Engineer: The target is an SCP2 domain-containing protein from Rhodobacterales: MFTNLTRTAGPGSKVAAMAPLLDMKLMLSSDTDDVLVTIREGAVTQCTPGPHVMASYDTRLVATTEAWTEYLAAVPRPGYHDIFALLRAGSIRFEGNLLPMMQNLLYIKRLLASLRPEVTA

The starting antibody Fv, numbered sequentially along each chain, is: VH: QVQLVQSGAEVKKPGASVKVSCKGSGYVFLLPTMHWVRQAPGQRLEWIGEIFPYDGDAKYNQKFKGRVTLTVDISASTAYMELSSLRSEDTAVYYCARQSVLELGLLVPDIWGQGTLVTVSS VL: DVVMTQSPLSLPVTPGEPASISCRSSQSLVDSKGNTKLNWYLQKPGQSPQLLIYGASNRSSGVPDRFSGSGSGTDFTLKISRVEAEDVGVYYCMQNLQDPQTFGQGTKVEIK

Predicted complex (target, then binder):
Amino acid sequence: MFTNLTRTAGPGSKVAAMAPLLDMKLMLSSDTDDVLVTIREGAVTQCTPGPHVMASYDTRLVATTEAWTEYLAAVPRPGYHDIFALLRAGSIRFEGNLLPMMQNLLYIKRLLASLRPEVTA
Amino acid sequence: QVQLVQSGAEVKKPGASVKVSCKGSGYVFLLPTMHWVRQAPGQRLEWIGEIFPYDGDAKYNQKFKGRVTLTVDISASTAYMELSSLRSEDTAVYYCARQSVLELGLLVPDIWGQGTLVTVSS
Amino acid sequence: DVVMTQSPLSLPVTPGEPASISCRSSQSLVDSKGNTKLNWYLQKPGQSPQLLIYGASNRSSGVPDRFSGSGSGTDFTLKISRVEAEDVGVYYCMQNLQDPQTFGQGTKVEIK
């Protein structure tokens, strides 16, 4: 589900340029996946799939596979388009040290949205 | 470590307004929904409404619509409830309460302020 | 509005004995995903309400296992297997299926 981030937000990507000073570890969790995303200088350098033993991370985003699928659709439905809409609805949970994410919200939103399929006309 | 601290007791005359504050600490204030609930003496708890601090969107119990306004000041980590056109029946303890962050789909308050007594008398 | 009705409204108990509180809703509290939106709060004397049970049967963090919730649809029960002196207060059921969220009348539990 999340493994393409090294391609879509890796070194040299437009997403990486948005937060060139950001170092963090972001855990993305669904019903079946726990993917540790390592971000250095804004670039996703590694995505490590689970299972994890004693993994260190800053921020974890937890949602069901269904909620992630709706959010990551090419054109998400209203109410599924924004992680804060998901948060208000109880469809996502944020855990850990949230400060790096809160200081870089636009970057985080663009990082996640980079996983959406391209829209064809 | 998570705390909600409310403003002090108030005595008001009928027809006045009251604004109760609720300062949150120990968590990221803008993320959980804030609820407001009141309890008149000897009566059941009564839900007033809720506000999502991230965007300031509020929902109200229809009973209070037109008289109650919920707002937030994110920079001060403070939620406000203003009730206008006060009546003696509005005498109650007013609580703010933060929505749970513990489990997906758990949309109920679990951390409560200490309460603010509002007395409406002539 | 969903009407929540509790019984009894007053429940004197002897410490060490079981206690049981009923709650009935005016309509089903099961949502479209099959989750039950019935919760129990305790308001101890002079304190703010505290969440005991959510989703009819799940204990909130730090709630002793002598508290249990059961039921579905419109009929729900909170049980205390062995009442302790610290359990006195007013117990409220509450629904969060529909706005406005609504509470029962409360059941005052006190020591005989």

Analyst: All structures and binding effects here are computed predictions, not experimental measurements.

Engineer: How does heavy-chain Y54→I look for binding?

Analyst: Poor; predicted binding deteriorates. In CDR-H2, Y54 rests against target F84 and hydrogen-bonds to target K109. Isoleucine has neither the ring nor the hydroxyl, though its placement is too uncertain to describe new contacts.

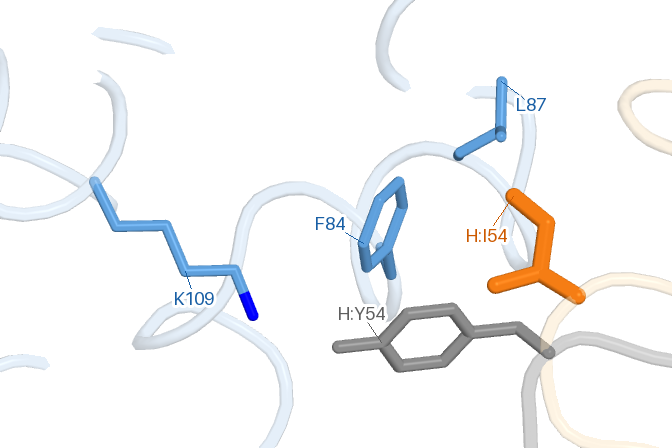
Heavy-chain Y54→I, with the old side chain gray, the new one orange, and target F84, L87 and K109 blue. Here and below, any dashes link polar atoms that lie close in one sampled model; only those that persist from model to model count as bonds in the text.

Engineer: What does heavy-chain Y54→D do to complex formation?

Analyst: It is predicted to be strongly disfavoured. No reliable pose emerges. Aspartate could in principle pair with target K109, but it is probably too short and polar to replace a ring against target F84.

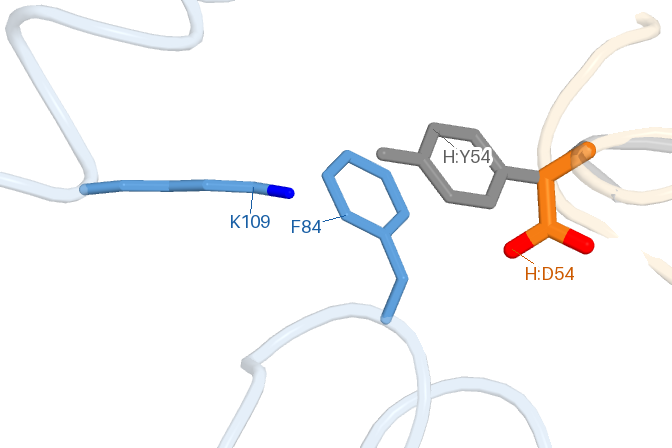
Heavy-chain Y54→D laid onto the incumbent's pose, with target F84 and K109.

Engineer: Does heavy-chain D57→G enhance binding?

Analyst: Yes, it enhances predicted binding, and this design becomes the incumbent. The CDR-H2 aspartate touches target R88 and forms a salt bridge with it, whereas glycine hydrogen-bonds to R88 through its backbone. Heavy-chain K59 also no longer sits near that arginine, so relief of like-charge repulsion may help outweigh the lost bridge.

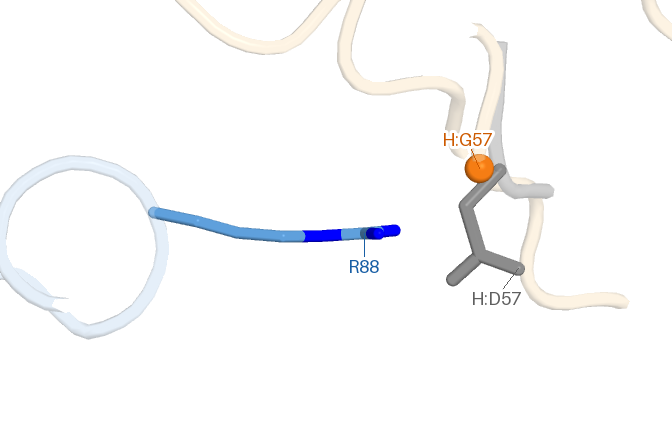
Heavy-chain D57→G with target R88.

Engineer: Should I prioritize heavy-chain P32→Y when choosing which binders to make?

Analyst: Yes; predicted binding rises, and the mutation joins D57→G in the incumbent. Neither residue at this CDR-H1 position touches the target consistently, and heavy-chain F52 loses contact with target L87, so the contacts don't explain the gain.

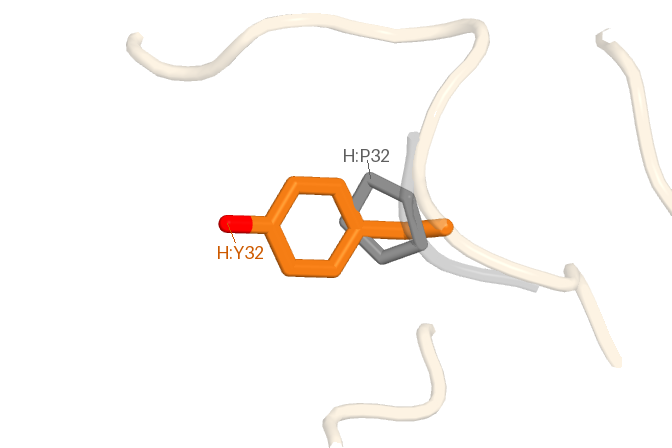
Heavy-chain P32→Y, with no target residue near enough to draw.

Engineer: How does heavy-chain L104→P look?

Analyst: Very poor; modelled binding deteriorates sharply. This CDR-H3 leucine lies against target V62, A63 and I92, while proline only grazes target G90. Proline probably lacks the reach for that nonpolar patch and may also distort the loop.

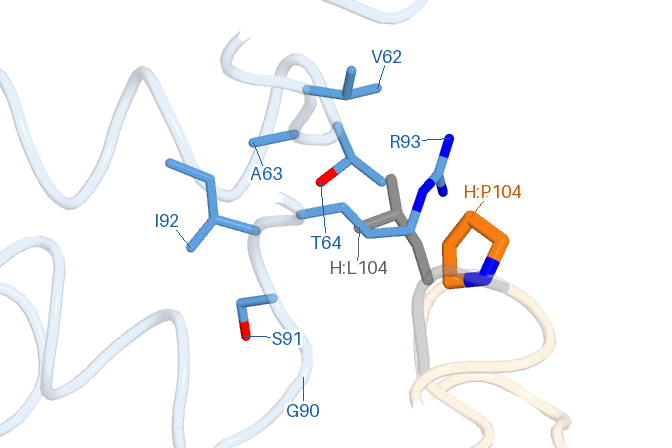
Heavy-chain L104→P with target V62, A63, G90 and I92.

Engineer: Predict the effect of heavy-chain L107→F on complex formation.

Analyst: It is expected to be strongly disfavoured. Both side chains meet target A89 and G90 from CDR-H3, so the contacts alone give no reason. The rigid ring may be too bulky this near the target's backbone.

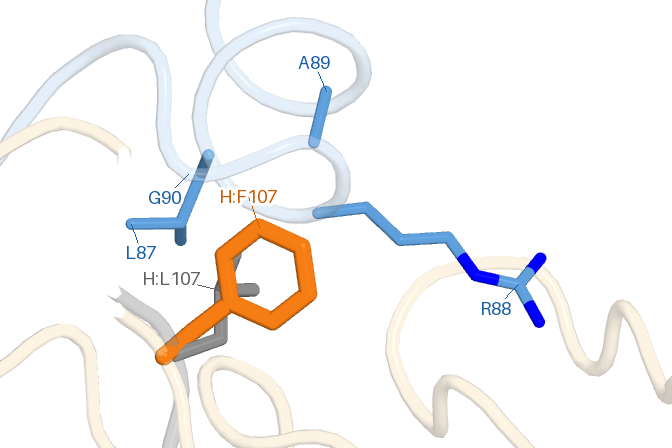
Heavy-chain L107→F with target A89 and G90.

Engineer: Does the heavy-chain E50→R design bind better?

Analyst: No, predicted binding is reduced. E50 in CDR-H2 forms a salt bridge with target R88; arginine makes no lasting target contact, plausibly because the charges now repel. Heavy-chain G57 also loses its bond to R88, and heavy-chain V101 leaves target G90 and R93. New contacts from heavy-chain D55 to target R88 and heavy-chain F52 to target L87 apparently don't compensate.

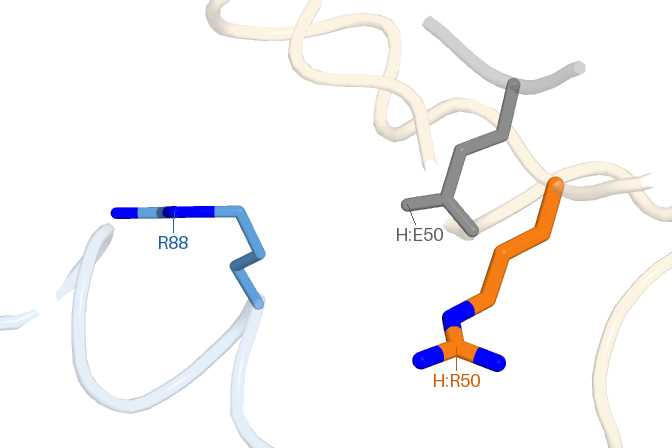
Heavy-chain E50→R with target R88.

Engineer: Should I prioritize heavy-chain L104→H?

Analyst: No, deprioritize it; predicted binding falls steeply. Histidine cannot be placed with confidence, so its contacts are unknown. A polar ring likely suits target V62, A63 and I92 less well than leucine does.

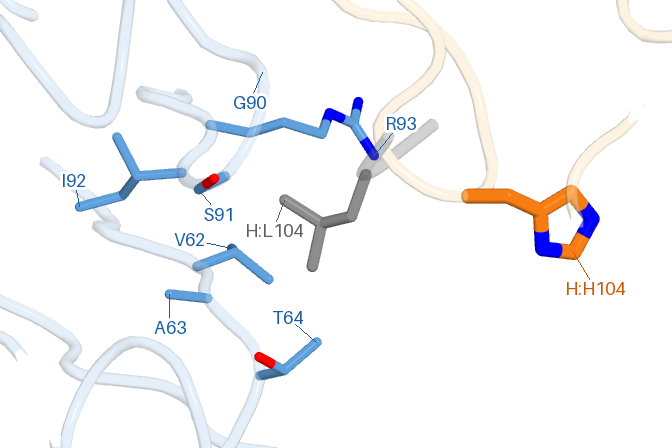
Heavy-chain L104→H laid onto the incumbent's pose, with target V62, A63 and I92.

Engineer: How does heavy-chain T33→P look for binding?

Analyst: Very poor; computed binding is far weaker. Threonine and proline both just brush target R88, which leaves the drop unexplained. Proline restricts the backbone and removes an amide hydrogen, so it may disturb CDR-H1.

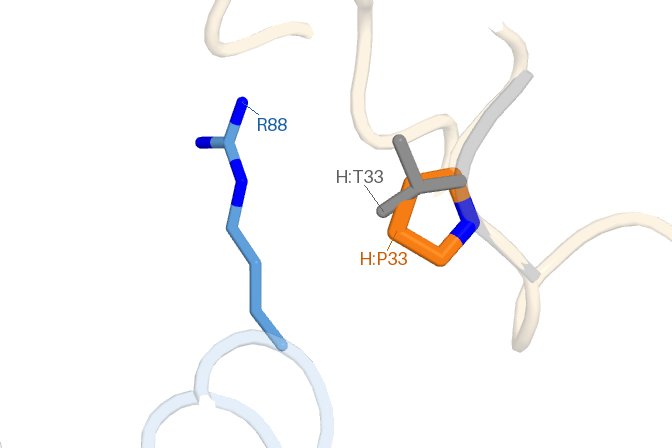
Heavy-chain T33→P with target R88.

Engineer: What is the outlook for complex formation with heavy-chain L107→M?

Analyst: It is predicted to be essentially unaffected, so the incumbent keeps leucine. Methionine preserves the contacts with target A89 and G90. A flexible nonpolar chain seems to fit where phenylalanine's ring does not.

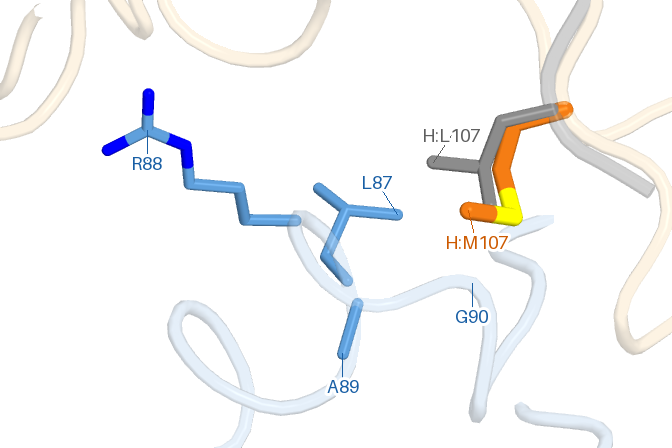
Heavy-chain L107→M with target A89 and G90.

Engineer: Does heavy-chain L31→F enhance binding?

Analyst: Yes, predicted binding improves, and the incumbent takes on this mutation too. From CDR-H1, leucine contacts target F84, L87, F94 and M102. Phenylalanine keeps these and reaches target L98 and L105, probably filling the hydrophobic pocket more fully. Nearby, heavy-chain V28 replaces heavy-chain L30 against target M102, and heavy-chain F52 regains target L87.

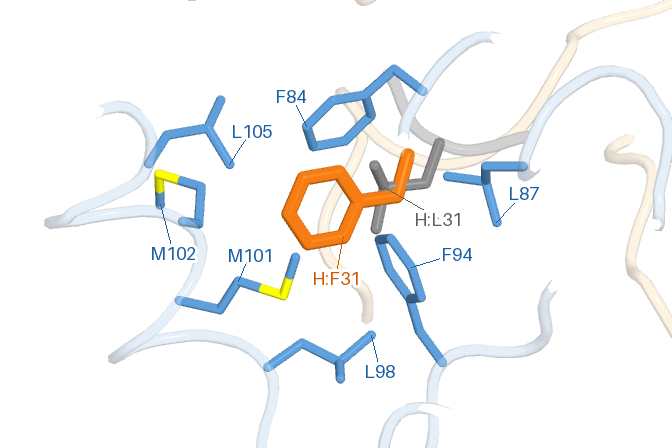
Heavy-chain L31→F with target F84, L87, F94, L98, M102 and L105.

Engineer: Is heavy-chain V101→E worth prioritizing?

Analyst: Not particularly; predicted binding is about the same, and valine stays. Both residues lie against target G90 and R93 from CDR-H3. Glutamate adds a backbone hydrogen bond to R93, but forms no salt bridge despite its opposite charge.

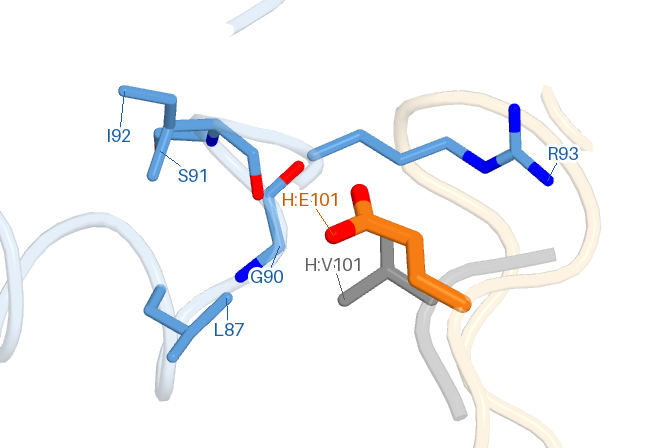
Heavy-chain V101→E with target G90 and R93.

Engineer: How does heavy-chain Y54→K look?

Analyst: Very poor; predicted binding deteriorates greatly. Lysine still touches target F84, but loses tyrosine's hydrogen bond to target K109 and may be repelled by that residue's charge. The salt bridge with target R88 also shifts from heavy-chain E50 to heavy-chain D55.

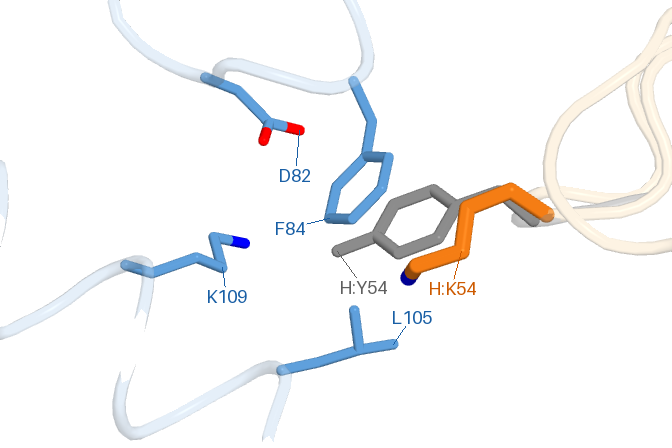
Heavy-chain Y54→K with target D82, F84, L105 and K109.

Engineer: Predict how heavy-chain Y54→T affects complex formation.

Analyst: It is strongly disfavoured in the prediction. Threonine retains contact with target F84 but not the bond to target K109, presumably because its hydroxyl cannot reach as far as tyrosine's. An added salt bridge between heavy-chain D55 and target R88 does not rescue the design.

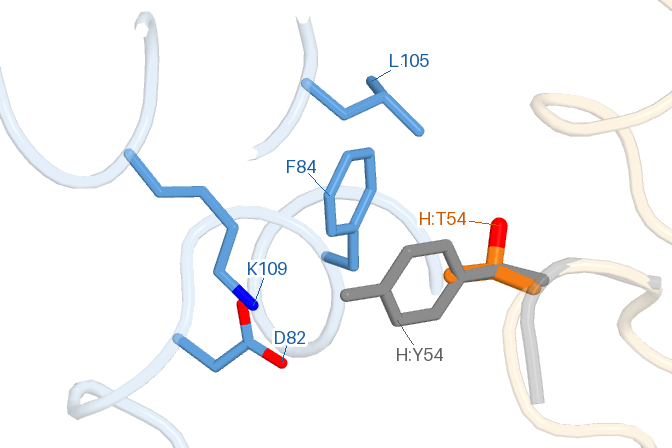
Heavy-chain Y54→T with target D82, F84, L105 and K109.

Engineer: Does heavy-chain F31→M enhance binding?

Analyst: No, it reduces modelled binding. Methionine keeps target L87, F94 and L98 but gives up F84, M102 and L105, suggesting that a slender chain underfills the pocket. Heavy-chain L30 picks up target F84 and M102, while heavy-chain V28 loses target L98 and M102, and heavy-chain F52 loses target L87.

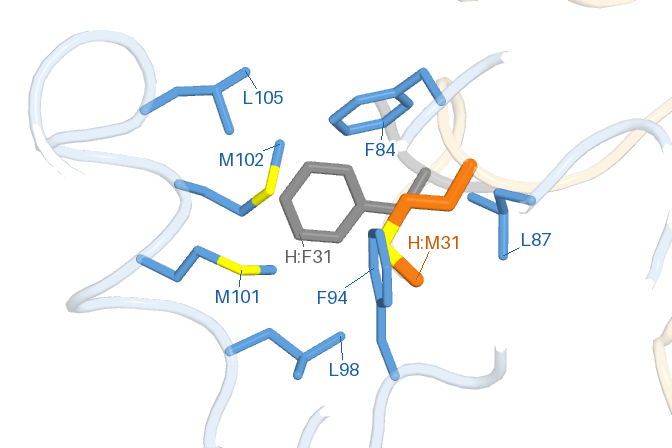
Heavy-chain F31→M with target F84, L87, F94, L98, M102 and L105.

Engineer: Should I prioritize heavy-chain V101→I?

Analyst: There is no particular reason to; expected binding hardly changes, so the incumbent stands. Isoleucine keeps valine's contacts with target G90 and R93, adding contact with target L87 and a backbone hydrogen bond to R93. As with glutamate, extra contacts need not mean a better design.

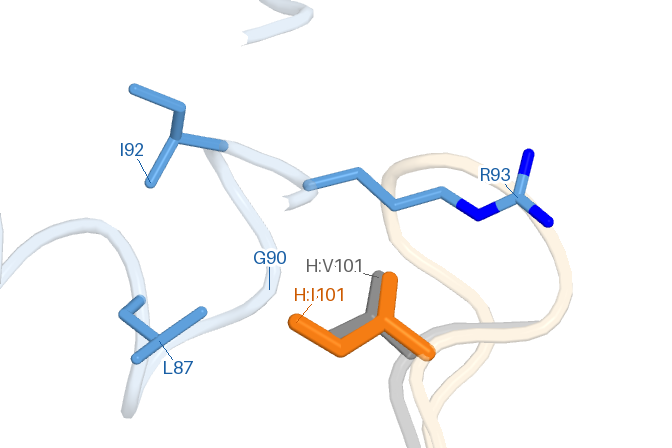
Heavy-chain V101→I with target L87, G90 and R93.

Engineer: How does heavy-chain F52→Y look for binding?

Analyst: Very poor; predicted binding drops sharply. This CDR-H2 phenylalanine nestles against target F84, L87 and R88. Tyrosine keeps F84 and R88 and hydrogen-bonds to the F84 backbone, but loses L87. Accommodating a hydroxyl in this largely nonpolar spot may cost more than the bond returns.

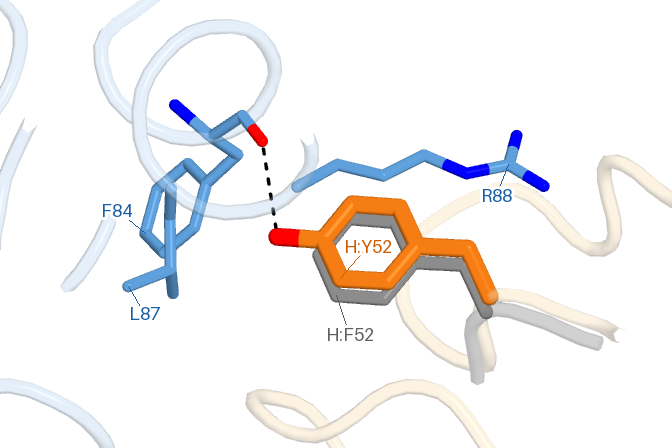
Heavy-chain F52→Y with target F84, L87 and R88.

Engineer: Which design comes out best overall?

Analyst: The one with heavy-chain D57→G + P32→Y + L31→F, which has a confidently modelled interface and is predicted to bind far better than the start: VH: QVQLVQSGAEVKKPGASVKVSCKGSGYVFLFYTMHWVRQAPGQRLEWIGEIFPYDGGAKYNQKFKGRVTLTVDISASTAYMELSSLRSEDTAVYYCARQSVLELGLLVPDIWGQGTLVTVSS VL: DVVMTQSPLSLPVTPGEPASISCRSSQSLVDSKGNTKLNWYLQKPGQSPQLLIYGASNRSSGVPDRFSGSGSGTDFTLKISRVEAEDVGVYYCMQNLQDPQTFGQGTKVEIK

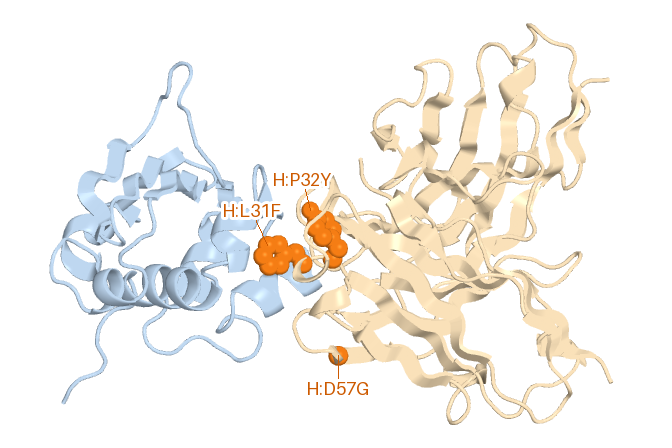
The whole final complex, with the target pale blue, the binder pale orange, and heavy-chain D57→G + P32→Y + L31→F as orange spheres.

Engineer: What does this target want from a binder?

Analyst: The predictions favour well-fitted nonpolar side chains with polar contacts around them. On the heavy chain, that means phenylalanine at 31 for the pocket lined by target F84, L87, F94, L98, M102 and L105, phenylalanine at 52 beside it, and tyrosine at 54 to span target F84 and K109. Leucine at heavy-chain 104 suits target V62, A63 and I92, while leucine or methionine at heavy-chain 107 suits target A89 and G90.

Around target R88, they favour heavy-chain E50 and G57. Heavy-chain Y32 helps without steady target contact, and heavy-chain 101 accepts valine, isoleucine or glutamate. Heavy-chain G105 shares a backbone hydrogen bond with target G90, and light-chain K33 forms a salt bridge with target E66, though no mutation tests either.

In the heavy chain, the predictions argue against arginine at 50, a ring hydroxyl at 52, nonaromatic replacements at 54, methionine in place of phenylalanine at 31, proline at 33 or 104, histidine at 104, and phenylalanine at 107.